The target was a Phage-Barnase-EndoU-ColicinE5/D-RelE like nuclease 3 domain-containing protein from unclassified Okeania, possibly represented here by a single domain.

Target sequence: MLNTFLDFFLGNNPNLVVNAKAVHRGRSLKEELLNLLPTQKQIQEEATFDEVIKWFPEHSDHPDIDKGVVFRKPDSQGEVIIQVFLDKSDRVVRDAHGQVLGRKFVVKKIDDELLETFDNNNVIIVE

Starting nanobody (VHH), numbered sequentially along the chain: QVQLVESGGGLVQAGGSLRLSCAASGFTSKIMVERWYRQAPGKEREWVAAIRTSGGTTYYADSVKGRFTISRDNAKNTVYLQMNSLKPEDTAVYYCNVLAKIQQGRIKFYWGQGTQVTVSA

This is the structural model for those sequences.
Amino acid sequence: MLNTFLDFFLGNNPNLVVNAKAVHRGRSLKEELLNLLPTQKQIQEEATFDEVIKWFPEHSDHPDIDKGVVFRKPDSQGEVIIQVFLDKSDRVVRDAHGQVLGRKFVVKKIDDELLETFDNNNVIIVE
Amino acid sequence: QVQLVESGGGLVQAGGSLRLSCAASGFTSKIMVERWYRQAPGKEREWVAAIRTSGGTTYYADSVKGRFTISRDNAKNTVYLQMNSLKPEDTAVYYCNVLAKIQQGRIKFYWGQGTQVTVSA
Repeated sequence: MLNTFLDFFLGNNPNLVVNAKAVHRGRSLKEELLNLLPTQKQIQEEATFDEVIKWFPEHSDHPDIDKGVVFRKPDSQGEVIIQVFLDKSDRVVRDAHGQVLGRKFVVKKIDDELLETFDNNNVIIVE
Repeated sequence: QVQLVESGGGLVQAGGSLRLSCAASGFTSKIMVERWYRQAPGKEREWVAAIRTSGGTTYYADSVKGRFTISRDNAKNTVYLQMNSLKPEDTAVYYCNVLAKIQQGRIKFYWGQGTQVTVSA
């Protein structure tokens, strides 16, 4: 049941009826991250695939990391991009000070490759 | 089984050259980007160079621009790092890194075991 909420964002099982708990958990995680991560002050012109995706290996030295996740959300100024690490239980990884290991920023647009990688989803899973 | 095997490391005098190789095997998914990273003792791992599989576009860290060249042999599924004008500051373990698309919306990084480069004064 818990394993289906990321599958919900990806559409990986077309015959799976997504239950209310999986949908609720997915929305709750996204909303939690919107509230917990500070938005970087400068709105950027563009998020590129290379800059977004290379962030993960450059920040992935925590022992509990199982995967990275990129969320996108529409914003009045463009797109909100959220990047975090999850553990094997799909819980957000935090640093030694209890802060979410991740970042949140607003861009005016995303490049074509990043858009294609999202496809019809609002999430990319980085393993 | 996916494997990344680095080779070509060794000991070289400052001003010398080395060519690193990263042979990729066992991939059934689309390779998107291949990168080199390095890590010196007591320092954080740092990015060095990247090459995109599509179009062959190359990227370099400022510290290596003009001295290092990344390239790819598509037939051998092998990435090279030509390192010229080597400096003692280039001493590190060099790691191959591959980014591949494994499903729609899922991408995966793969890492090699590393190869030691030592540049003597």

All structures and binding outcomes described here were predicted computationally, and none was measured.

## Variant 1: R52K and K108H

The first variant combined R52K in CDR2 with K108H in CDR3, and its predicted binding was weaker than that of the starting design, which remained the parent. Lysine preserved the arginine's salt bridges to target D50 and E113. Histidine still lay against target E127 and added a hydrogen bond to its backbone, while binder R106 also settled against E127. These contacts did not explain the decline, and neither change could be blamed individually.

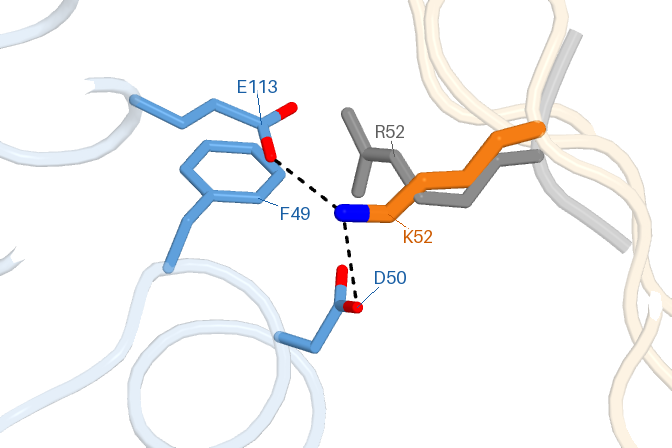
R52K near target F49, D50 and E113, with the old side chain in gray, the new one in orange and target residues in blue. Each close-up shows one of several predicted models, with close polar atoms joined by dashes; the text follows the consensus of the predictions, so the two can differ.

## Variant 2: L99M and F109L

Two CDR3 changes, L99M and F109L, together came out behind in the prediction and were discarded. Methionine maintained contact with target F49 and I53. At position 109, leucine kept target V126 and the backbone hydrogen bond to E127, but no longer reached I53 or P57. Binder I107 also exchanged target I53 for T117. Poorer coverage of this hydrophobic surface was a plausible cause, although the changes were not tested separately.

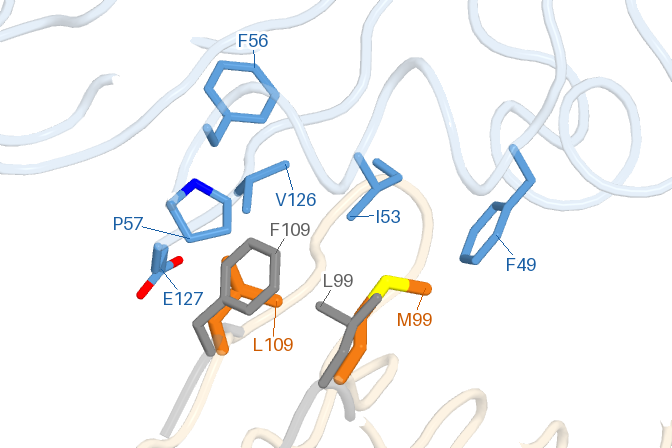
L99M and F109L with target F49, I53, F56, P57, V126 and E127.

## Variant 3: R106G

R106G, in CDR3, was predicted to be very harmful and was not retained. The arginine had rested against target L10 and I125 and formed a salt bridge with E127, whereas the glycine variant could not be placed reliably on the target. Glycine removed the side chain behind these interactions, and its flexibility may also have loosened a segment whose neighbouring residues paired with the target backbone.

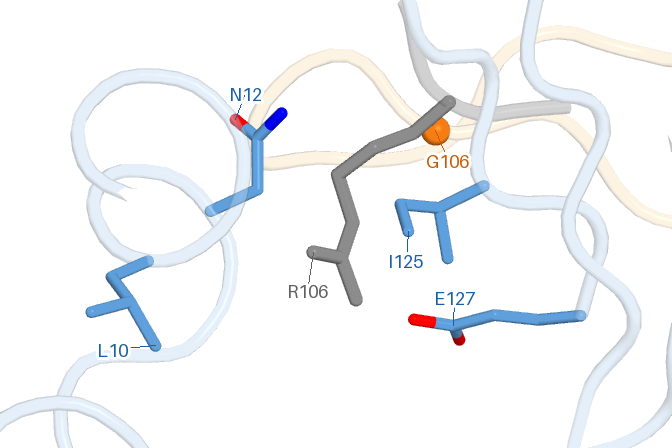
R106G beside target L10, N12, I125 and E127.

## Variant 4: R106K

With R106K, predicted affinity decreased, and the parent kept its arginine. Lysine preserved the salt bridge to target E127 and lay along both I125 and E127, but lost contact with L10. Positive charge alone therefore seemed insufficient, and the longer reach and flat guanidinium group of arginine may have suited this site better.

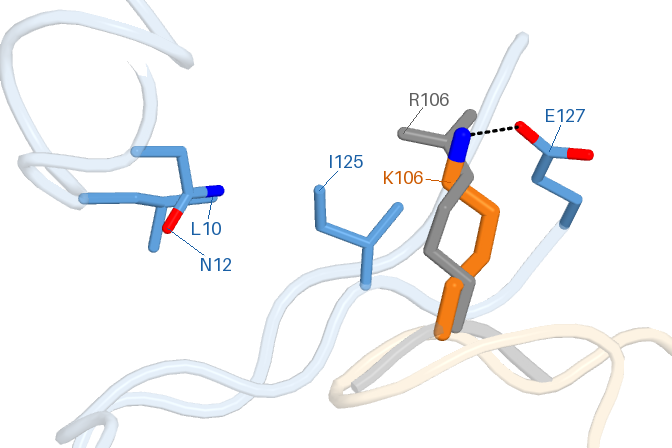
R106K beside target L10, N12, I125 and E127.

## Variant 5: R52F

The CDR2 change R52F weakened predicted binding and was set aside. No dependable binding arrangement emerged for this variant. Phenylalanine could not reproduce the salt bridges from arginine to target D50 and E113, and a nonpolar ring was probably a poor partner for these acidic helix residues.

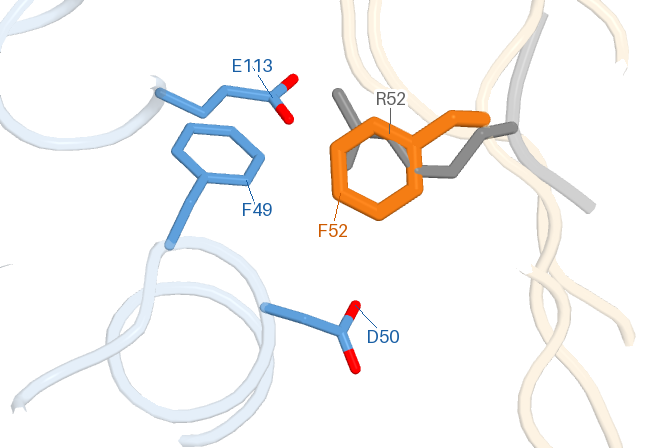
R52F near target F49, D50 and E113.

## Variant 6: K101R and I107L

K101R and I107L, both in CDR3, were jointly predicted to be helpful, and this variant became the parent. Neither residue at position 101 made a persistent target contact. Leucine at 107 retained target F49, I53 and I124, along with the backbone hydrogen bonds to I125 and E127, and touched T117 in place of V126.

Nearby, binder Q104 traded its hydrogen bond to target D119 for bonds to the backbone of E116 and F118, and binder G105 gained a backbone bond to T117. The loop may thus have seated better against the end of this target helix, though neither change could be credited alone.

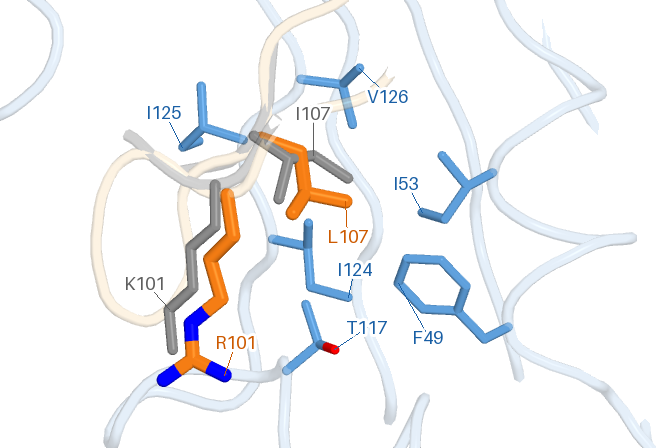
K101R and I107L with target F49, I53, T117, I124, I125 and V126.

## Variant 7: L99G and L107I

Pairing L99G with the reversion L107I left the variant far behind in the prediction, so both were dropped. Glycine gave up the hydrophobic contacts of L99 with target F49 and I53. Isoleucine at 107 kept its backbone bonds but lost target I124, and binder K108 came away from E127. A gap at position 99 was a likely contributor, with the reversion possibly adding to the cost.

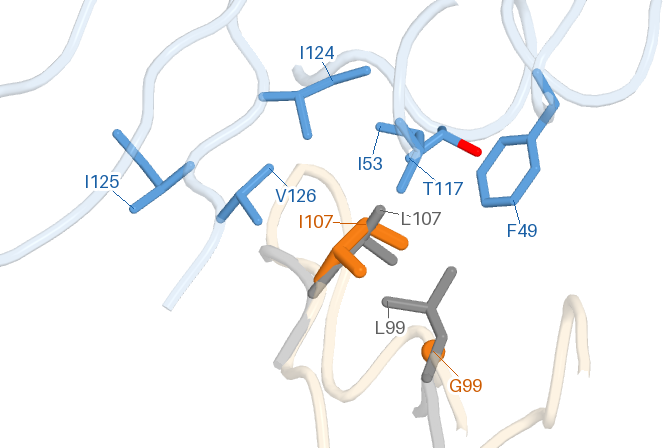
L99G and L107I with target F49, I53, T117, I124, I125 and V126.

## Variant 8: Y59F

Y59F, in CDR2, was predicted to be harmless but brought no gain, and the parent stood. The tyrosine had been hydrogen-bonded to target D50 in the starting design, but only grazed it in the parent, as did phenylalanine. Its hydroxyl therefore appeared dispensable. Binder E44 came close to the similarly charged target D61, without an evident net penalty.

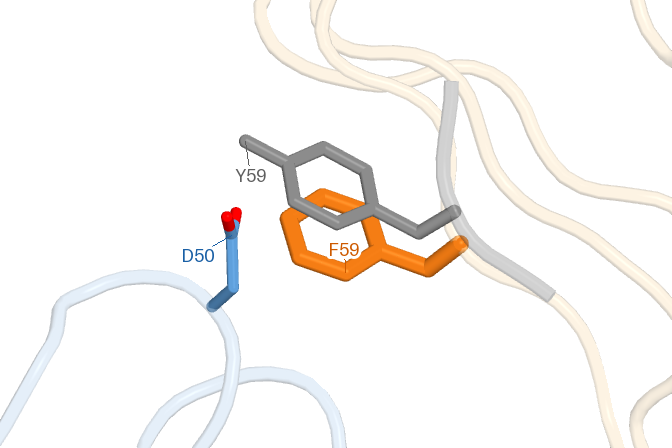
Y59F next to target D50.

## Variant 9: R52I

Predicted affinity decreased with R52I, which was not carried forward. Isoleucine still touched target D50 but could form no salt bridge to it or to E113. Binder R35 took up a salt bridge with D50 and contacted target K54, while binder V33 met F49. These additions apparently failed to compensate for losing a positive charge between the acidic residues.

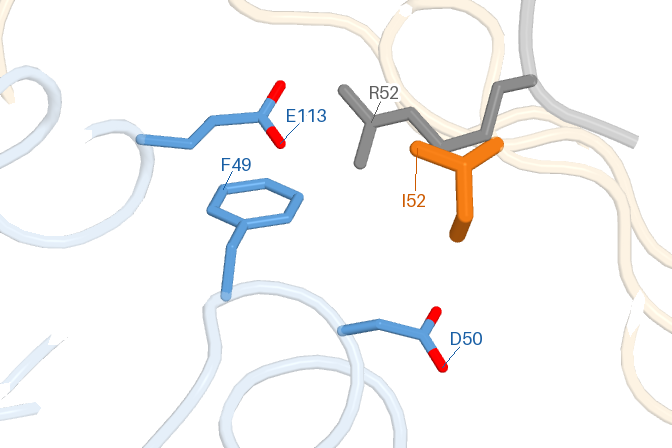
R52I near target F49, D50 and E113.

## Variant 10: M32I

The CDR1 change M32I strengthened predicted binding and was adopted into the parent. Methionine had contacted target F49 and E113, whereas isoleucine contacted only F49. With no new interaction, the reason was uncertain. A shorter, less flexible hydrophobic side chain may have fitted the aromatic ring well without crowding the charged E113.

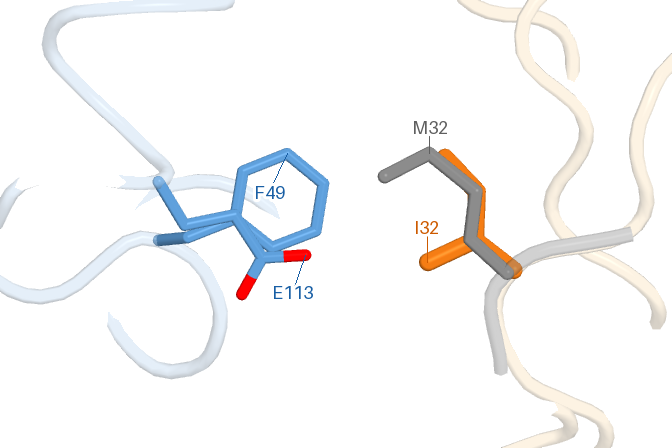
M32I beside target F49 and E113.

## Variant 11: L99A

L99A sharply decreased predicted affinity, and leucine was kept. Alanine made only marginal contact with target F49 and I53. The surroundings also shifted, as binder R52 exchanged target E113 for D111, binder Y37 lost target E58, and binder Q104 lost its bond to the E116 backbone. New contacts from binder K30 to E116 and binder I32 to E113 did not make up the difference. This single change suggested that position 99 needed hydrophobic bulk, consistent with the earlier glycine variant.

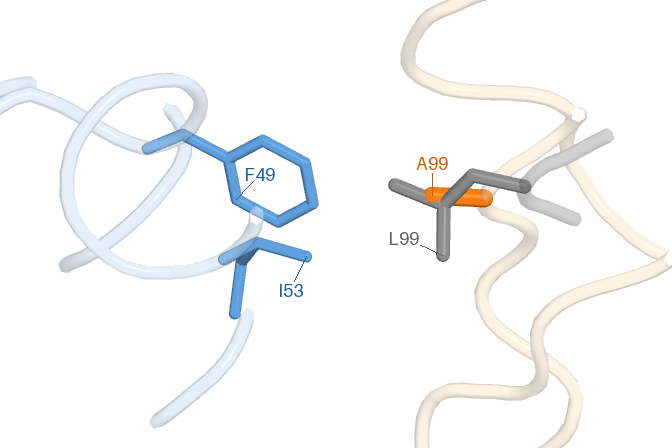
L99A facing target F49 and I53.

## Variant 12: R52Y and L107F

R52Y and L107F together made predicted binding much weaker, and the parent was unchanged. The modelled complex was too uncertain for contacts to be assigned. Tyrosine removed the charge that paired with target D50 and E113, while phenylalanine may have been too large for the space among F49, I53, T117, I124 and V126. Their separate contributions were unresolved.

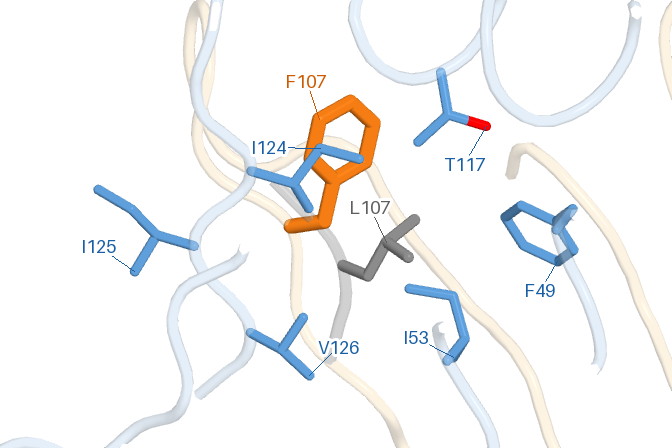
L107F among target F49, I53, T117, I124, I125 and V126.

## Variant 13: L107N

On its own, L107N was predicted to be severely harmful and was discarded. This variant also lacked a trustworthy position on the target. Asparagine is close to leucine in size, but burying its polar amide among target F49, I53, I124 and V126 would be costly. The result suggested that this site required a hydrophobic side chain.

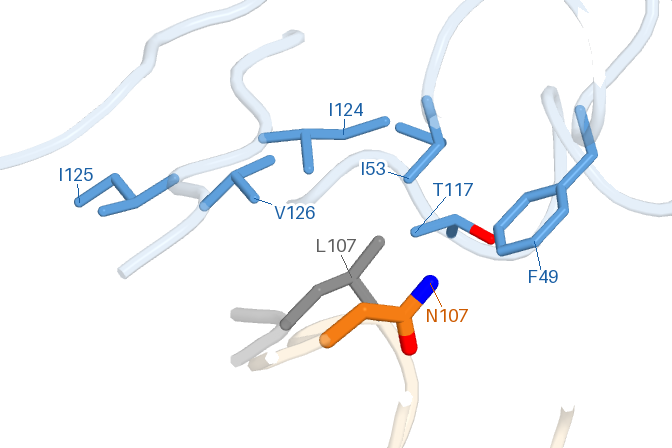
L107N, laid onto the parent's pose, among target F49, I53, T117, I124, I125 and V126.

## Variant 14: R35E and L107M

A variant carrying R35E in CDR1 and L107M in CDR3 came out behind in the prediction and was not kept. R35 had only brushed target D50 and K54, and glutamate made no lasting contact. Methionine retained target F49, I53, T117 and the backbone bonds, but lost I124 and V126. Elsewhere, binder Q104 met target D119 and binder Y37 left E58. Looser packing at 107, a negative charge near D50, or both could have been responsible.

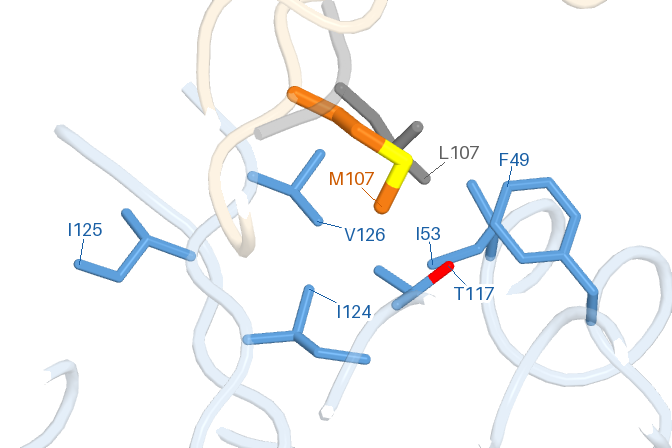
L107M among target F49, I53, T117, I124, I125 and V126.

## Variant 15: G105S

Predicted affinity increased with the CDR3 change G105S, and the variant became the parent. Glycine had offered only backbone hydrogen bonds, to target T117 and I125. Serine kept the I125 bond and formed hydrogen bonds with N121 and the backbone of T117 and F118. Binder Q104 released the F118 backbone and lay against D119, while binder R106 gained packing with E127. The small hydroxyl seemed well matched to the polar groups where the target helix gave way to a loop.

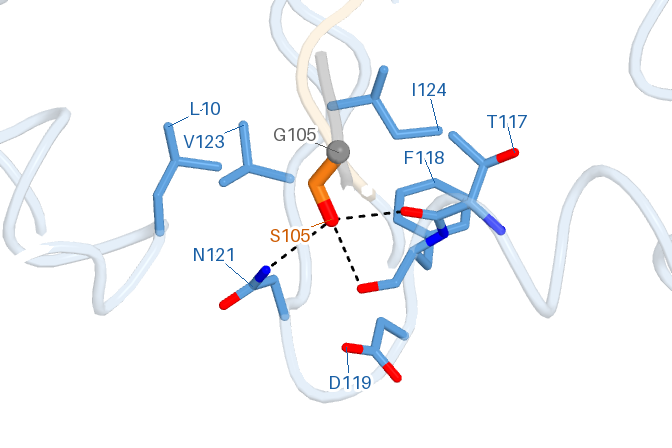
G105S with target L10, T117, F118, D119, N121, V123 and I124.

## Variant 16: S105L

S105L was predicted to be harmful, so serine remained. Leucine touched target L10, F118 and N121 and kept the backbone bond to I125, but lost the other hydrogen bonds made by serine. Although binder Q104 picked up the T117 backbone, binder L107 lost T117 and binder R106 lay less closely against E127. Added hydrophobic contact evidently did not replace a compact hydrogen-bonding group here.

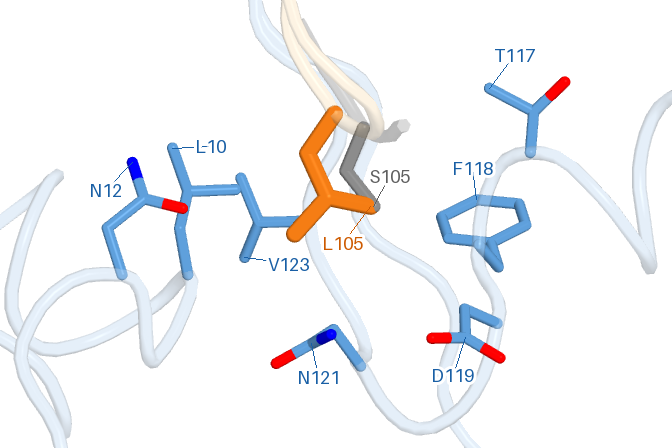
S105L with target L10, N12, T117, F118, D119, N121 and V123.

## Variant 17: Q103S

Q103S, in CDR3, left predicted binding essentially unchanged and was not adopted. Glutamine had only skimmed target N12, and serine found no regular partner, as expected for a peripheral position. Binder W47 gained contact with target K54, while binder R106 and L107 lost packing with E127 and T117, respectively, with little net effect.

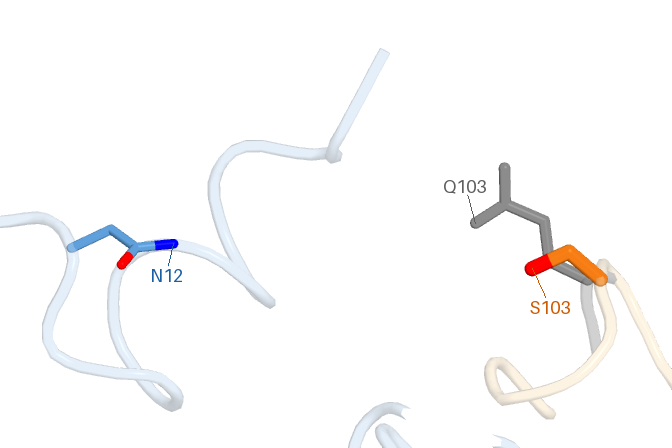
Q103S near target N12.

## Variant 18: R35L

The CDR1 change R35L came out level in the prediction, and the parent was retained. Arginine had made only glancing contact with target K54, and leucine did not consistently reach the target. A positive charge therefore seemed unnecessary here, although this did not establish whether the earlier glutamate had been tolerated.

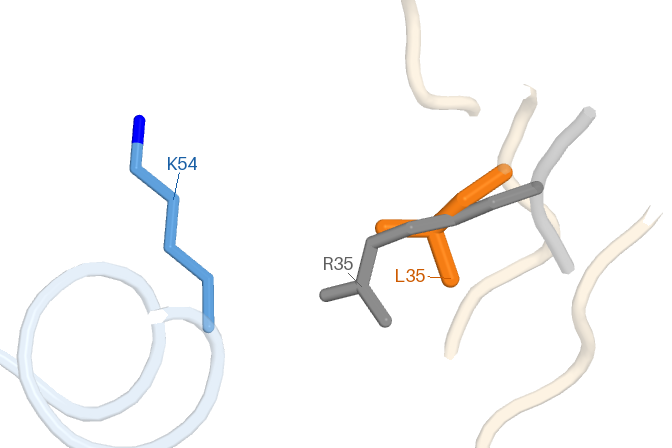
R35L near target K54.

## The final design

Variant 15 was the best design overall. It carried M32I, K101R, G105S and I107L, and its predicted binding was much stronger than that of the starting nanobody. Its interface was modelled with confidence and included a hydrogen bond from binder R101 to target T117, which had not been evident when that change was introduced.

Final sequence: QVQLVESGGGLVQAGGSLRLSCAASGFTSKIIVERWYRQAPGKEREWVAAIRTSGGTTYYADSVKGRFTISRDNAKNTVYLQMNSLKPEDTAVYYCNVLARIQQSRLKFYWGQGTQVTVSA

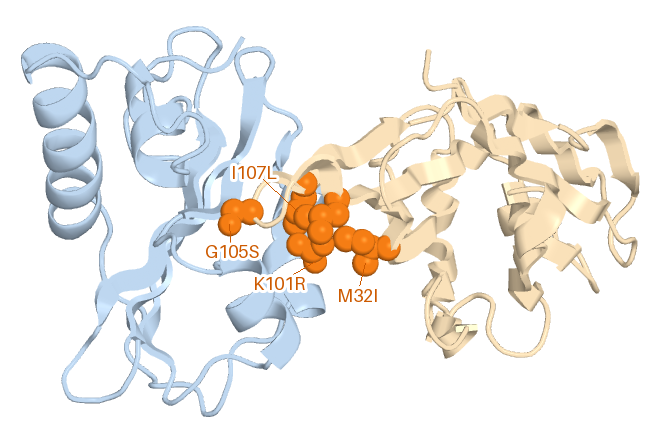
The final complex, with the target in pale blue, the binder in pale orange and the side chains that differ from the start as orange spheres.

## What the predictions favored

The predictions favored a CDR3 that paired its backbone with the target's terminal strand, through binder positions 105, 107 and 109 to target I125 and E127, while covering the adjacent hydrophobic surface. Binder L99 and L107 lay against target F49 and I53, with L107 also reaching I124. Binder F109 extended this coverage to P57 and V126, supported by framework W111 at P57, and isoleucine was preferred to methionine at binder position 32, beside F49.

Around this core, the predictions favored arginine at binder position 52 for target D50 and E113, and at 106 for E127. Position 105 was best served by a small hydrogen-bonding side chain, serine, directed at target N121 and the backbone of T117 and F118. Binder positions 35, 59 and 103 each tolerated a change and appeared to contribute little.

The changes to avoid, according to the predictions, were shrinking L99, placing a polar residue at 107, putting a bulky hydrophobic residue at 105, and removing the charge at 52 or 106. Even lysine fell short at 106. Lysine at 52, histidine at 108, methionine at 99, leucine at 109, glutamate at 35, and methionine or phenylalanine at 107 appeared only in disfavored pairs, so the case against each was less certain.